# Nanobody design against an Erysipelotrichales helix-turn-helix protein

The target was a DNA-binding helix-turn-helix protein from Erysipelotrichales, possibly a single domain of it.

Target sequence: MESNKSTRIRPIPYDKEDKELLKEMGKKINRLRVEKNLTQNELANMAGVHKNFICIIENGVQNPSLLSLYHIIRVLDTSLYEFFGGIYGK

Starting nanobody, numbered sequentially along the chain: QVQLQESGGGLVQPGGSLRLSCAASGSTSSINVMGWYRQAPGKQRELVAAINVGGVTFYADSVKGRFTISRDNAKNTVYLQMNSLKPEDTAVYYCTAFSERRNTFYWGQGTQVTVSS

Here is the predicted structure of the unmutated complex.
């Protein structure tokens, strides 16, 4: 007996494209930060987030909220358009 | 508030294995990532392995192929299977949990792993 009406919302495992997006976002954030000669701690302080948040984002494990991502990339002198334009290329 | 309870550390010979466990309790619904950091004497704390609720994993290059992280989301518990242990793996291992909503990392008290002949 199957019923949609009794189903609680549960986390769905990320698919391959989701995981690749997180890895590519993390790589780009790392590259931009290093290019500006900022430590992870310095970037975190400027963006108003925890240092270890930058660490787990750069290593592709954290799925950041849109606003957290926006605050980080503003410190890196880029826009959402510029930031994502290089990740998927299409 | 989140509490992290670690277990499984100890003394082992090179080439041996240990399995670390960490259970999160308290206000755990907002936890996004759990993982393990380690700190050897005189060194900075480093991320060893992490896993998010979606099953994405990370491993430091120094442990790839030897360590495996897994997570039971229903129990908010993370495991670190450590195989082929080397003296350079000697450190205090800290379980961590992160909540973006709270902008907070929670840390266990740490468990000592010592690899020596």
């Amino acid at each position: 007996m199957e019923s949609n009406k009794s189903t609680r919302i549960r986390p769905i495992p990320y698919d391959k494209e989701d995981k690749e997006l997180l890895k590519e976002m993390g790589k780009k954030i790392n590259r931009l930060r290093v290019e500006k000669n900022l430590t992870q701690n310095e970037l975190a302080n400027m963006a108003g987030v925890h240092k270890n948040f930058i660490c787990i984002i750069e290593n592709g494990v954290q799925n950041p909220s849109l606003l957290s991502l926006y605050h980080i990339i503003r410190v890196l002198d880029t826009s959402l358009y510029e930031f994502f334009g290089g990740i998927y290329g299409k | 508030q989140v509490q992290l309870q670690e277990s499984g550390g100890g003394l082992v010979q090179p080439g041996g294995s240990l399995r670390l466990s960490c259970a999160a309790s308290g206000s755990t619904s907002s936890i996004n990532v759990m993982g393990w950091y380690r700190q050897a004497p005189g060194k900075q704390r480093e991320l060893v392995a992490a896993i998010n609720v979606g099953g994405v994993t990370f491993y430091a290059d120094s442990v790839k192929g030897r360590f495996t992280i897994s997570r039971d989301n229903a129990k908010n518990t993370v495991y670190l299977q450590m195989n082929s242990l080397k003296p350079e793996d000697t450190a205090v291992y800290y379980c961590t949990a992160f909540s973006e909503r709270r902008n907070t990392f929670y840390w266990g008290q740490g468990t000592q792993v010592t690899v020596s002949s």

All structures and outcomes here were computed, not measured, with each effect judged by comparing predicted interfaces.

## CDR1, CDR2 and the surface around target Y14

The first candidate combined N32→K in the binder's CDR1 with V56→A in CDR2, and it ranked higher than the starting design. N32 had only grazed target Q62, and the lysine found no stable partner. V56 had rested against target Y14 and K19, whereas the smaller alanine just brushed these and target L22, G60 and V61. Binder N52 gained contact with target Y14, while framework L47 lost contact with target C55. Trimming the valine may have let CDR2 settle closer, although the share of each mutation was unknown. Both were carried forward in the best design so far.

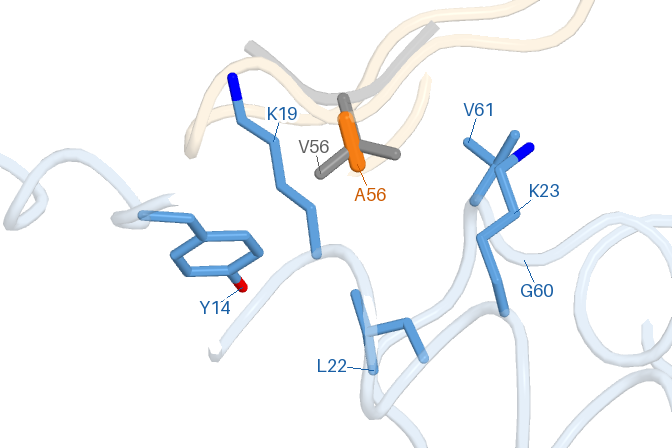
V56→A beside target Y14, K19, L22 and V61, with the old side chain in gray, the new one in orange and target residues in blue. Each close-up shows one of several predicted models, with close polar atoms joined by dashes; the text counts only contacts that most of the models share.

Next came V33→N in CDR1 with N103→Y in CDR3, a pair predicted to be very harmful. V33 had sat against target I56, V61 and Q62. N103 had touched target V49 and H50 and formed a hydrogen bond to the H50 backbone. The candidate could not be placed reliably on the target, so its new contacts were unknown. A polar amide on a largely hydrophobic patch, or a bulky ring in place of a small hydrogen-bonding group, could each have been responsible.

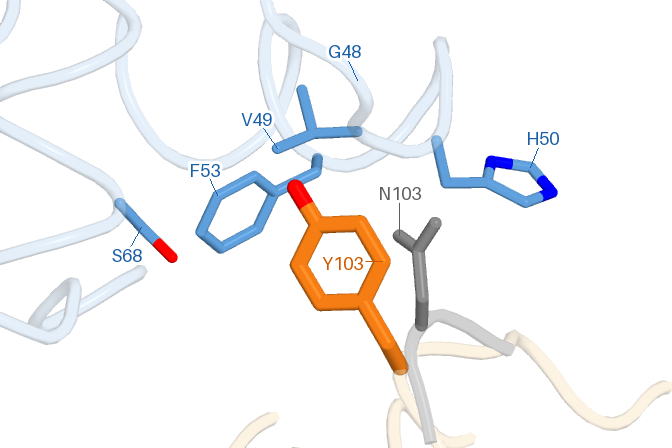
N103→Y laid onto the earlier design's pose, near target G48, V49, H50 and F53.

With G54→E alone, in CDR2, the modelled interface deteriorated. The glycine had made a backbone-to-backbone hydrogen bond with target Y14. Glutamate kept it, added another hydrogen bond to Y14 and lay against target P11 and Y14. However, binder N52 lost its packing against target Y14 and V61. The long, charged side chain seemed to win contacts at its neighbour's expense, and glycine stayed.

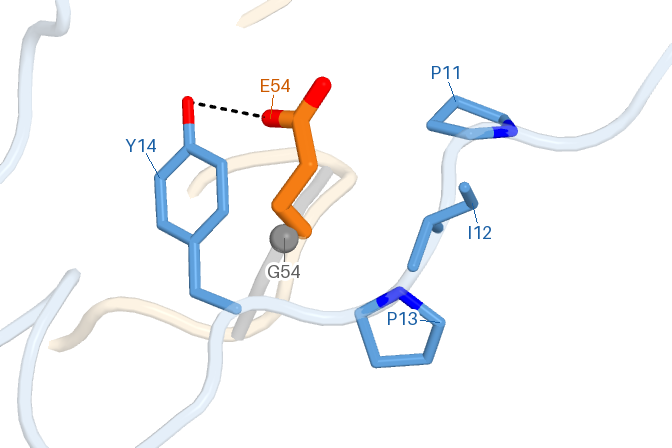
G54→E beside target P11, I12, P13 and Y14.

## CDR3, CDR2 and the target loop from V61 to S65

The CDR3 mutation E100→S was predicted to destabilize the complex severely. The glutamate had lain against target F53, P64 and S65, with hydrogen bonds to Q62, S65, S68 and the S65 backbone. No dependable binding mode emerged with serine. Being short and uncharged, it probably could not reach across this cluster of hydrogen-bond donors.

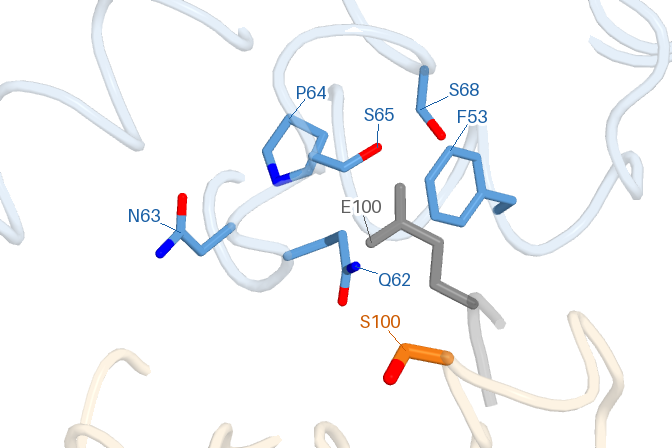
E100→S among target F53, Q62, P64, S65 and S68.

A candidate carrying G54→D and N103→V ranked far lower than the best design so far. The original binder residues had bonded to the target backbone at Y14 and H50, respectively, and the mutant's placement was too uncertain to show what replaced those contacts. Valine has no side-chain group for hydrogen bonding, and aspartate again put an acid at binder position 54. Either could have mattered.

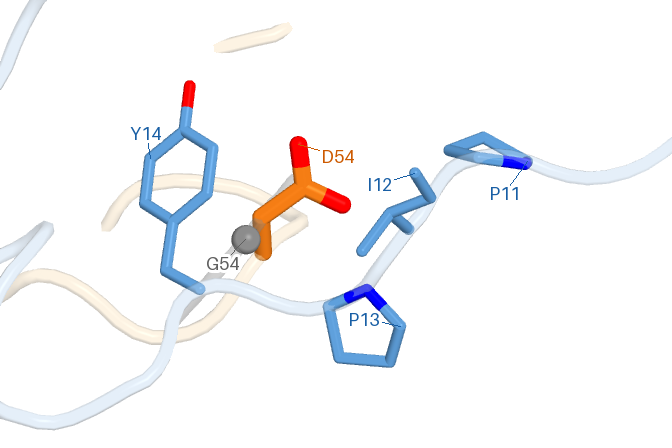
G54→D next to target P11, I12, P13 and Y14.

Changing N52→R and T57→S together in CDR2 was expected to hurt badly. Binder N52 had nestled against target Y14 and V61 and hydrogen-bonded to the V61 backbone, while the T57 backbone had bonded to target K23. The prediction did not settle on a trustworthy arrangement. Since serine could in principle keep a backbone bond, the long, charged arginine was the likelier cause, though it was not tested alone.

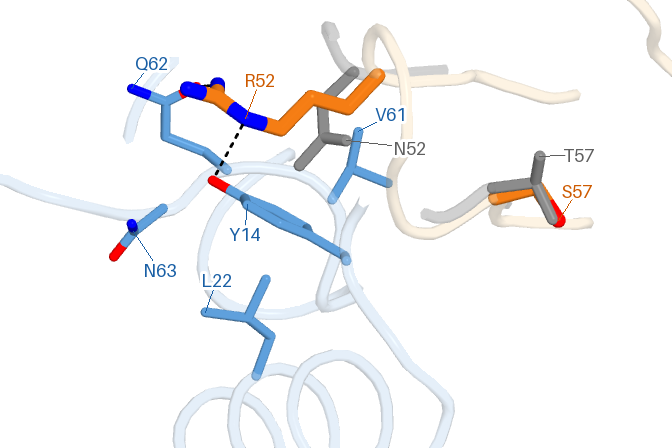
N52→R and T57→S, with target Y14, L22, V61, Q62 and N63.

E100→Q was predicted to be harmful. Glutamine still hydrogen-bonded to target Q62, S65 and S68 and still touched F53 and P64, but it lost the packing against S65 and the bond to its backbone. A new contact between binder F105 and target F53 did not compensate. Because the two side chains are nearly the same size, the result suggested that reach was not enough: this site appeared to prefer a carboxylate, which accepts hydrogen bonds at both oxygens.

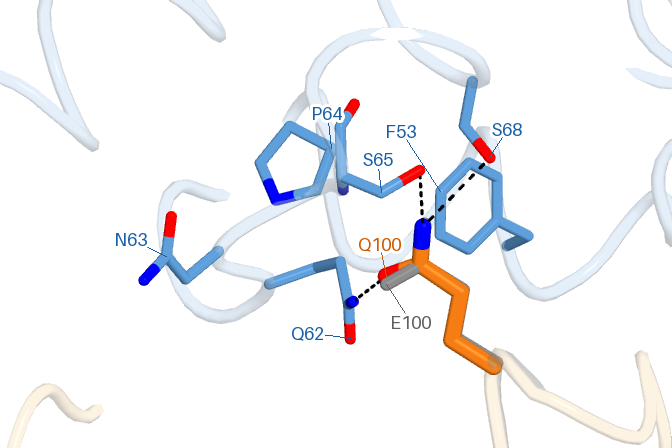
E100→Q among target F53, Q62, P64, S65 and S68.

The modelled interface deteriorated when N52→S in CDR2 was paired with F98→W in CDR3. Serine preserved the packing and backbone bond at target V61 but no longer reached Y14. Tryptophan covered the same target residues as phenylalanine, namely F53, I56 and Q62. Binder A56 and F105 gained contact with target V61 and F53, respectively, but binder E100 lost its packing against target F53 and P64 and its bond to Q62. The larger ring may have nudged E100 aside, although the serine could also have contributed.

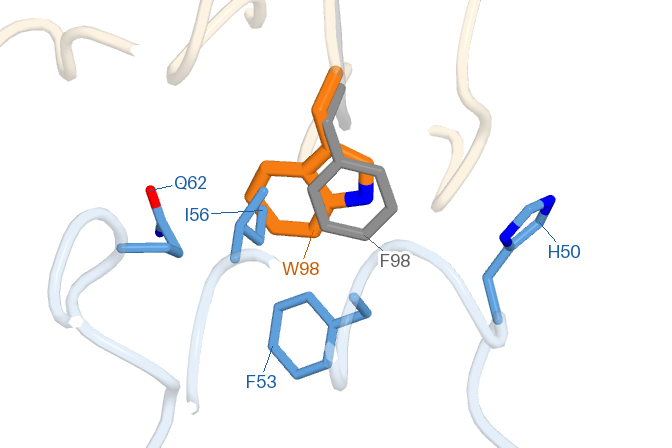
F98→W against target H50, F53, I56 and Q62.

N52→M with G54→I, both in CDR2, was predicted to be strongly destabilizing. The original pair had held the backbone of target V61 and Y14 through hydrogen bonds, and the mutant had no credible docked position. Methionine lacks asparagine's amide, and branched isoleucine restricts the backbone far more than glycine, so either might have disturbed the loop's fit.

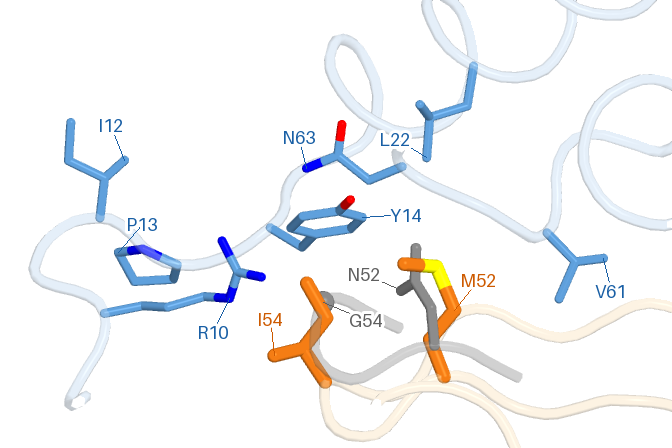
N52→M and G54→I near target I12, P13, Y14, L22 and V61.

## The surface around target I56 and Q62

The candidate with A50→Y in CDR2 and F105→M in CDR3 ranked higher. Alanine had touched only target V61, while tyrosine spanned I56 as well. F105 had contacted target H50, N52 and I56, and methionine kept only target N52. Around them, binder framework residue Y37 gained a hydrogen bond to target N52 and binder F98 picked up target H50, while binder V33 and F98 drew away from target Q62.

In effect, coverage of target I56 passed from binder position 105 to position 50. The tyrosine plausibly filled hydrophobic space while the flexible methionine let its neighbours rearrange, but their effects were not separated. Both joined the best design so far.

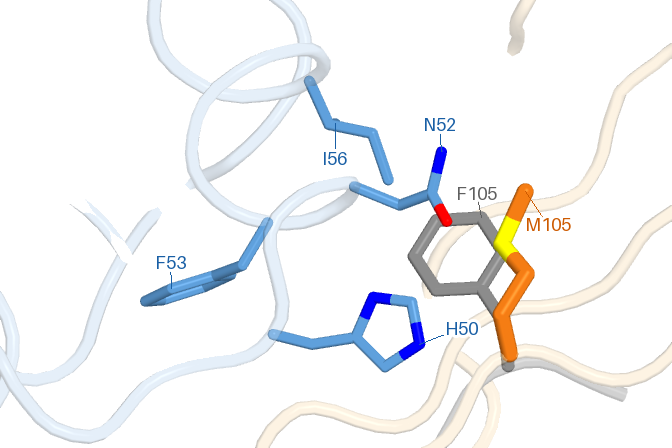
F105→M beside target H50, N52, F53 and I56.

K32→D, a charge reversal in CDR1, was predicted to be helpful. The lysine had made no lasting contact, and the aspartate only skimmed target Q62, so direct contacts explained little. Longer-range electrostatics or an effect on the loop's shape were possible reasons. D32 was carried forward in the best design so far.

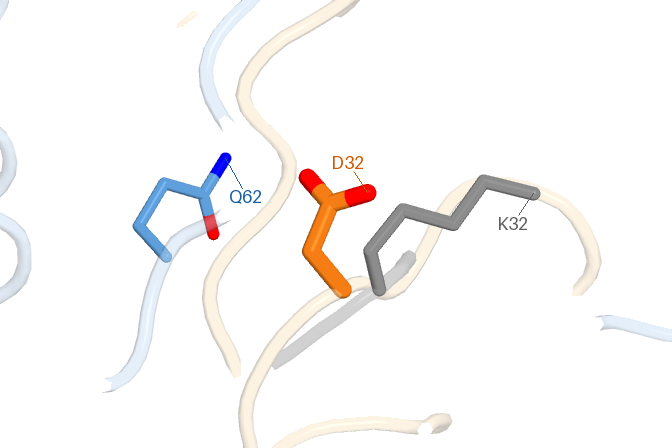
K32→D near target Q62.

## CDR2 and the target surface from P11 to V61

Combining Y50→V with G54→F made the modelled interface deteriorate sharply. Valine kept contact with target V61 but fell short of I56. Phenylalanine retained the backbone bond to target Y14 and laid its ring against P11 and Y14. The loss of I56 coverage fitted the idea that binder position 50 benefited from a large side chain, but added bulk at position 54 could equally have been costly.

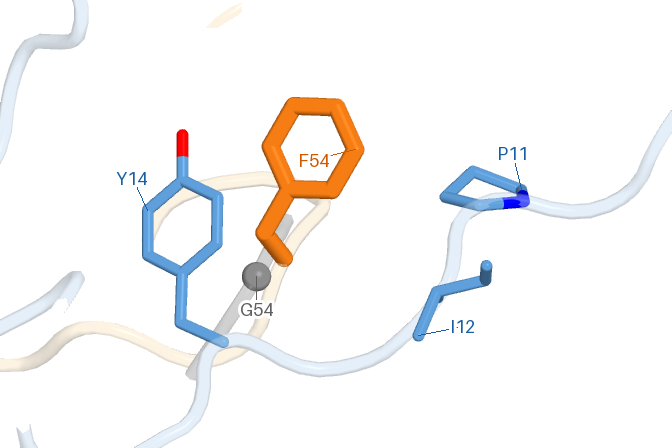
G54→F beside target P11, I12 and Y14.

F58→K in CDR2 ranked lower. Both side chains leaned on target N59, so the contacts did not account for the difference. A flat, rigid ring may have covered that spot better than a flexible, charged chain, and F58 was retained.

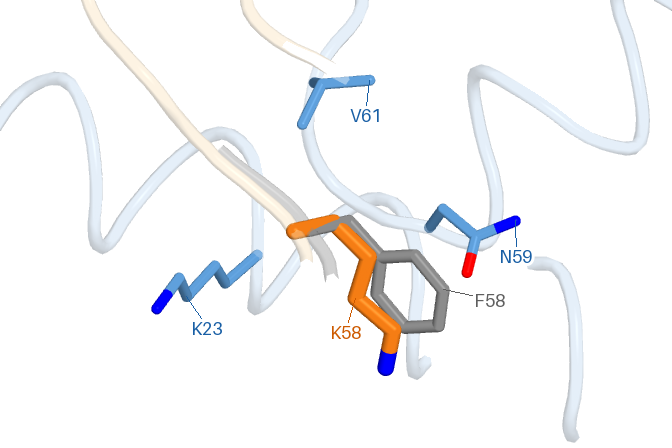
F58→K with target K23, N59 and V61.

G54→S was predicted to be harmless, with no clear gain. Serine kept the backbone bond to target Y14, added a hydrogen bond to the I12 backbone and touched P13 and Y14. Target Q62 also gained packing from binder D32 and V33 and a hydrogen bond from binder N52. A small polar side chain apparently fitted here, but the extra contacts did not raise the ranking, and glycine remained.

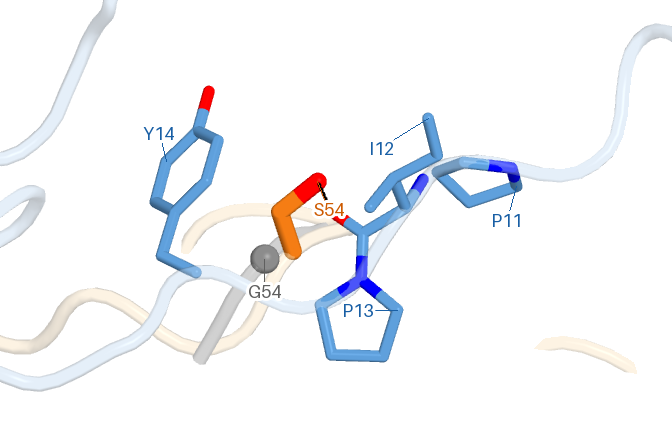
G54→S beside target P11, I12, P13 and Y14.

## Polar contacts of CDR2 and CDR3

The pair N52→F in CDR2 and E100→T in CDR3 was expected to hurt severely. It removed both the amide that had bonded to the target V61 backbone and the carboxylate that had engaged target Q62, S65 and S68. The candidate's position on the target was left unresolved. Given the earlier result with serine at binder position 100, the short threonine might have been enough to cause this, so little could be concluded about the phenylalanine.

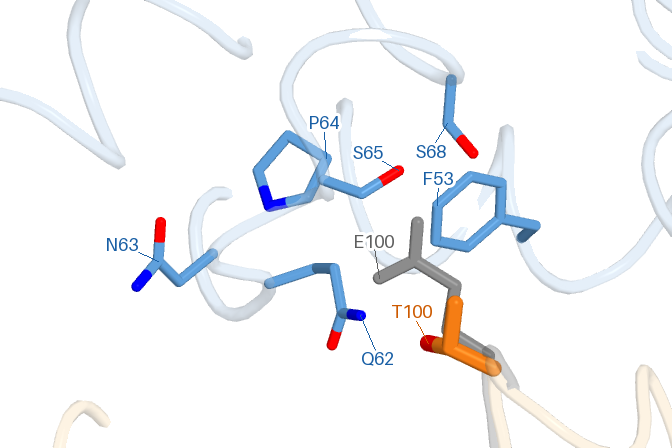
E100→T laid onto the earlier design's pose, among target F53, Q62, P64, S65 and S68.

With T57→E in CDR2, the ranking stayed about the same. Both residues hydrogen-bonded to target K23 through their backbone, which probably explained why the side chain mattered little. No salt bridge to that lysine appeared, and threonine was kept.

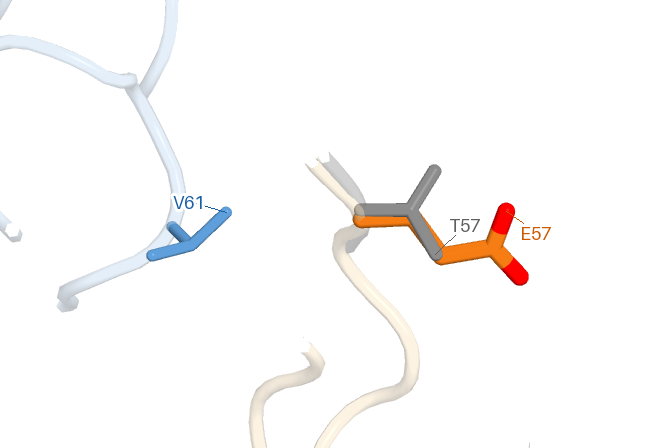
T57→E with target V61.

G54→W together with G55→R, adjacent in CDR2, ranked far lower. Tryptophan rested against target P11 and Y14, but the backbone bond to Y14 was lost. G55 had been in marginal contact with target K19, and arginine found no consistent partner. Replacing both glycines with large residues may have distorted the turn, and the arginine may also have been repelled by K19.

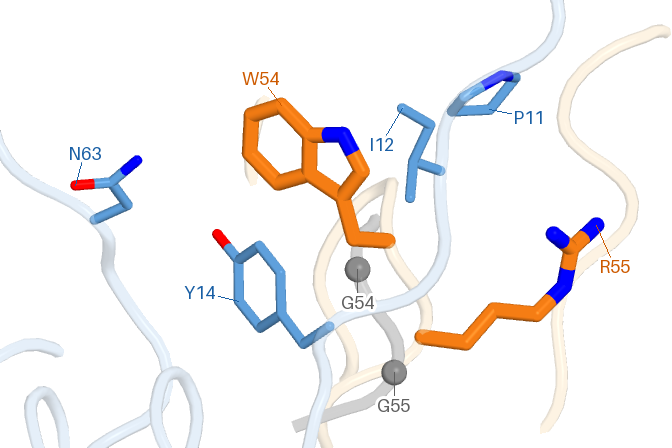
G54→W and G55→R near target P11, I12, Y14 and N63.

## The resulting design

The best design overall carried N32→D, A50→Y, V56→A and F105→M. It ranked far higher than the starting nanobody, and its predicted interface was of moderate confidence.

Final sequence: QVQLQESGGGLVQPGGSLRLSCAASGSTSSIDVMGWYRQAPGKQRELVAYINVGGATFYADSVKGRFTISRDNAKNTVYLQMNSLKPEDTAVYYCTAFSERRNTMYWGQGTQVTVSS

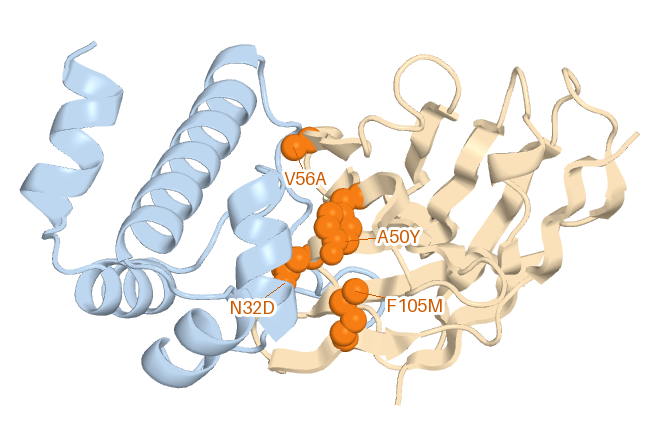
The whole final complex, with the target in pale blue, the binder in pale orange and the side chains that differ from the start as orange spheres.

## What the target wants from a binder

The predictions favored a glutamate at binder position 100, facing target Q62, S65 and S68. Even glutamine fell short, and candidates with short side chains there fared much worse. Alongside it, they favored hydrophobic coverage of target F53, I56 and V61 by binder V33, Y50 and F98, plus the ring of F58, rather than lysine, against target N59.

The favored designs also held the target's backbone, with binder N52 bonding to V61, G54 to Y14 and N103 to H50. Every candidate that replaced either asparagine ranked lower, though always with a second mutation present. Position 54 suited glycine or serine, while acidic or bulky residues there appeared only in lower-ranked candidates, even when they added contacts.

At the edges, aspartate was preferred to lysine at binder position 32, and position 57 accepted threonine or glutamate. A56 and M105 each arrived in a favorable pair, so their individual value remained uncertain. Overall, the predictions favored filling the hydrophobic patch while keeping E100's hydrogen bonds and avoiding bulk at the tip of CDR2.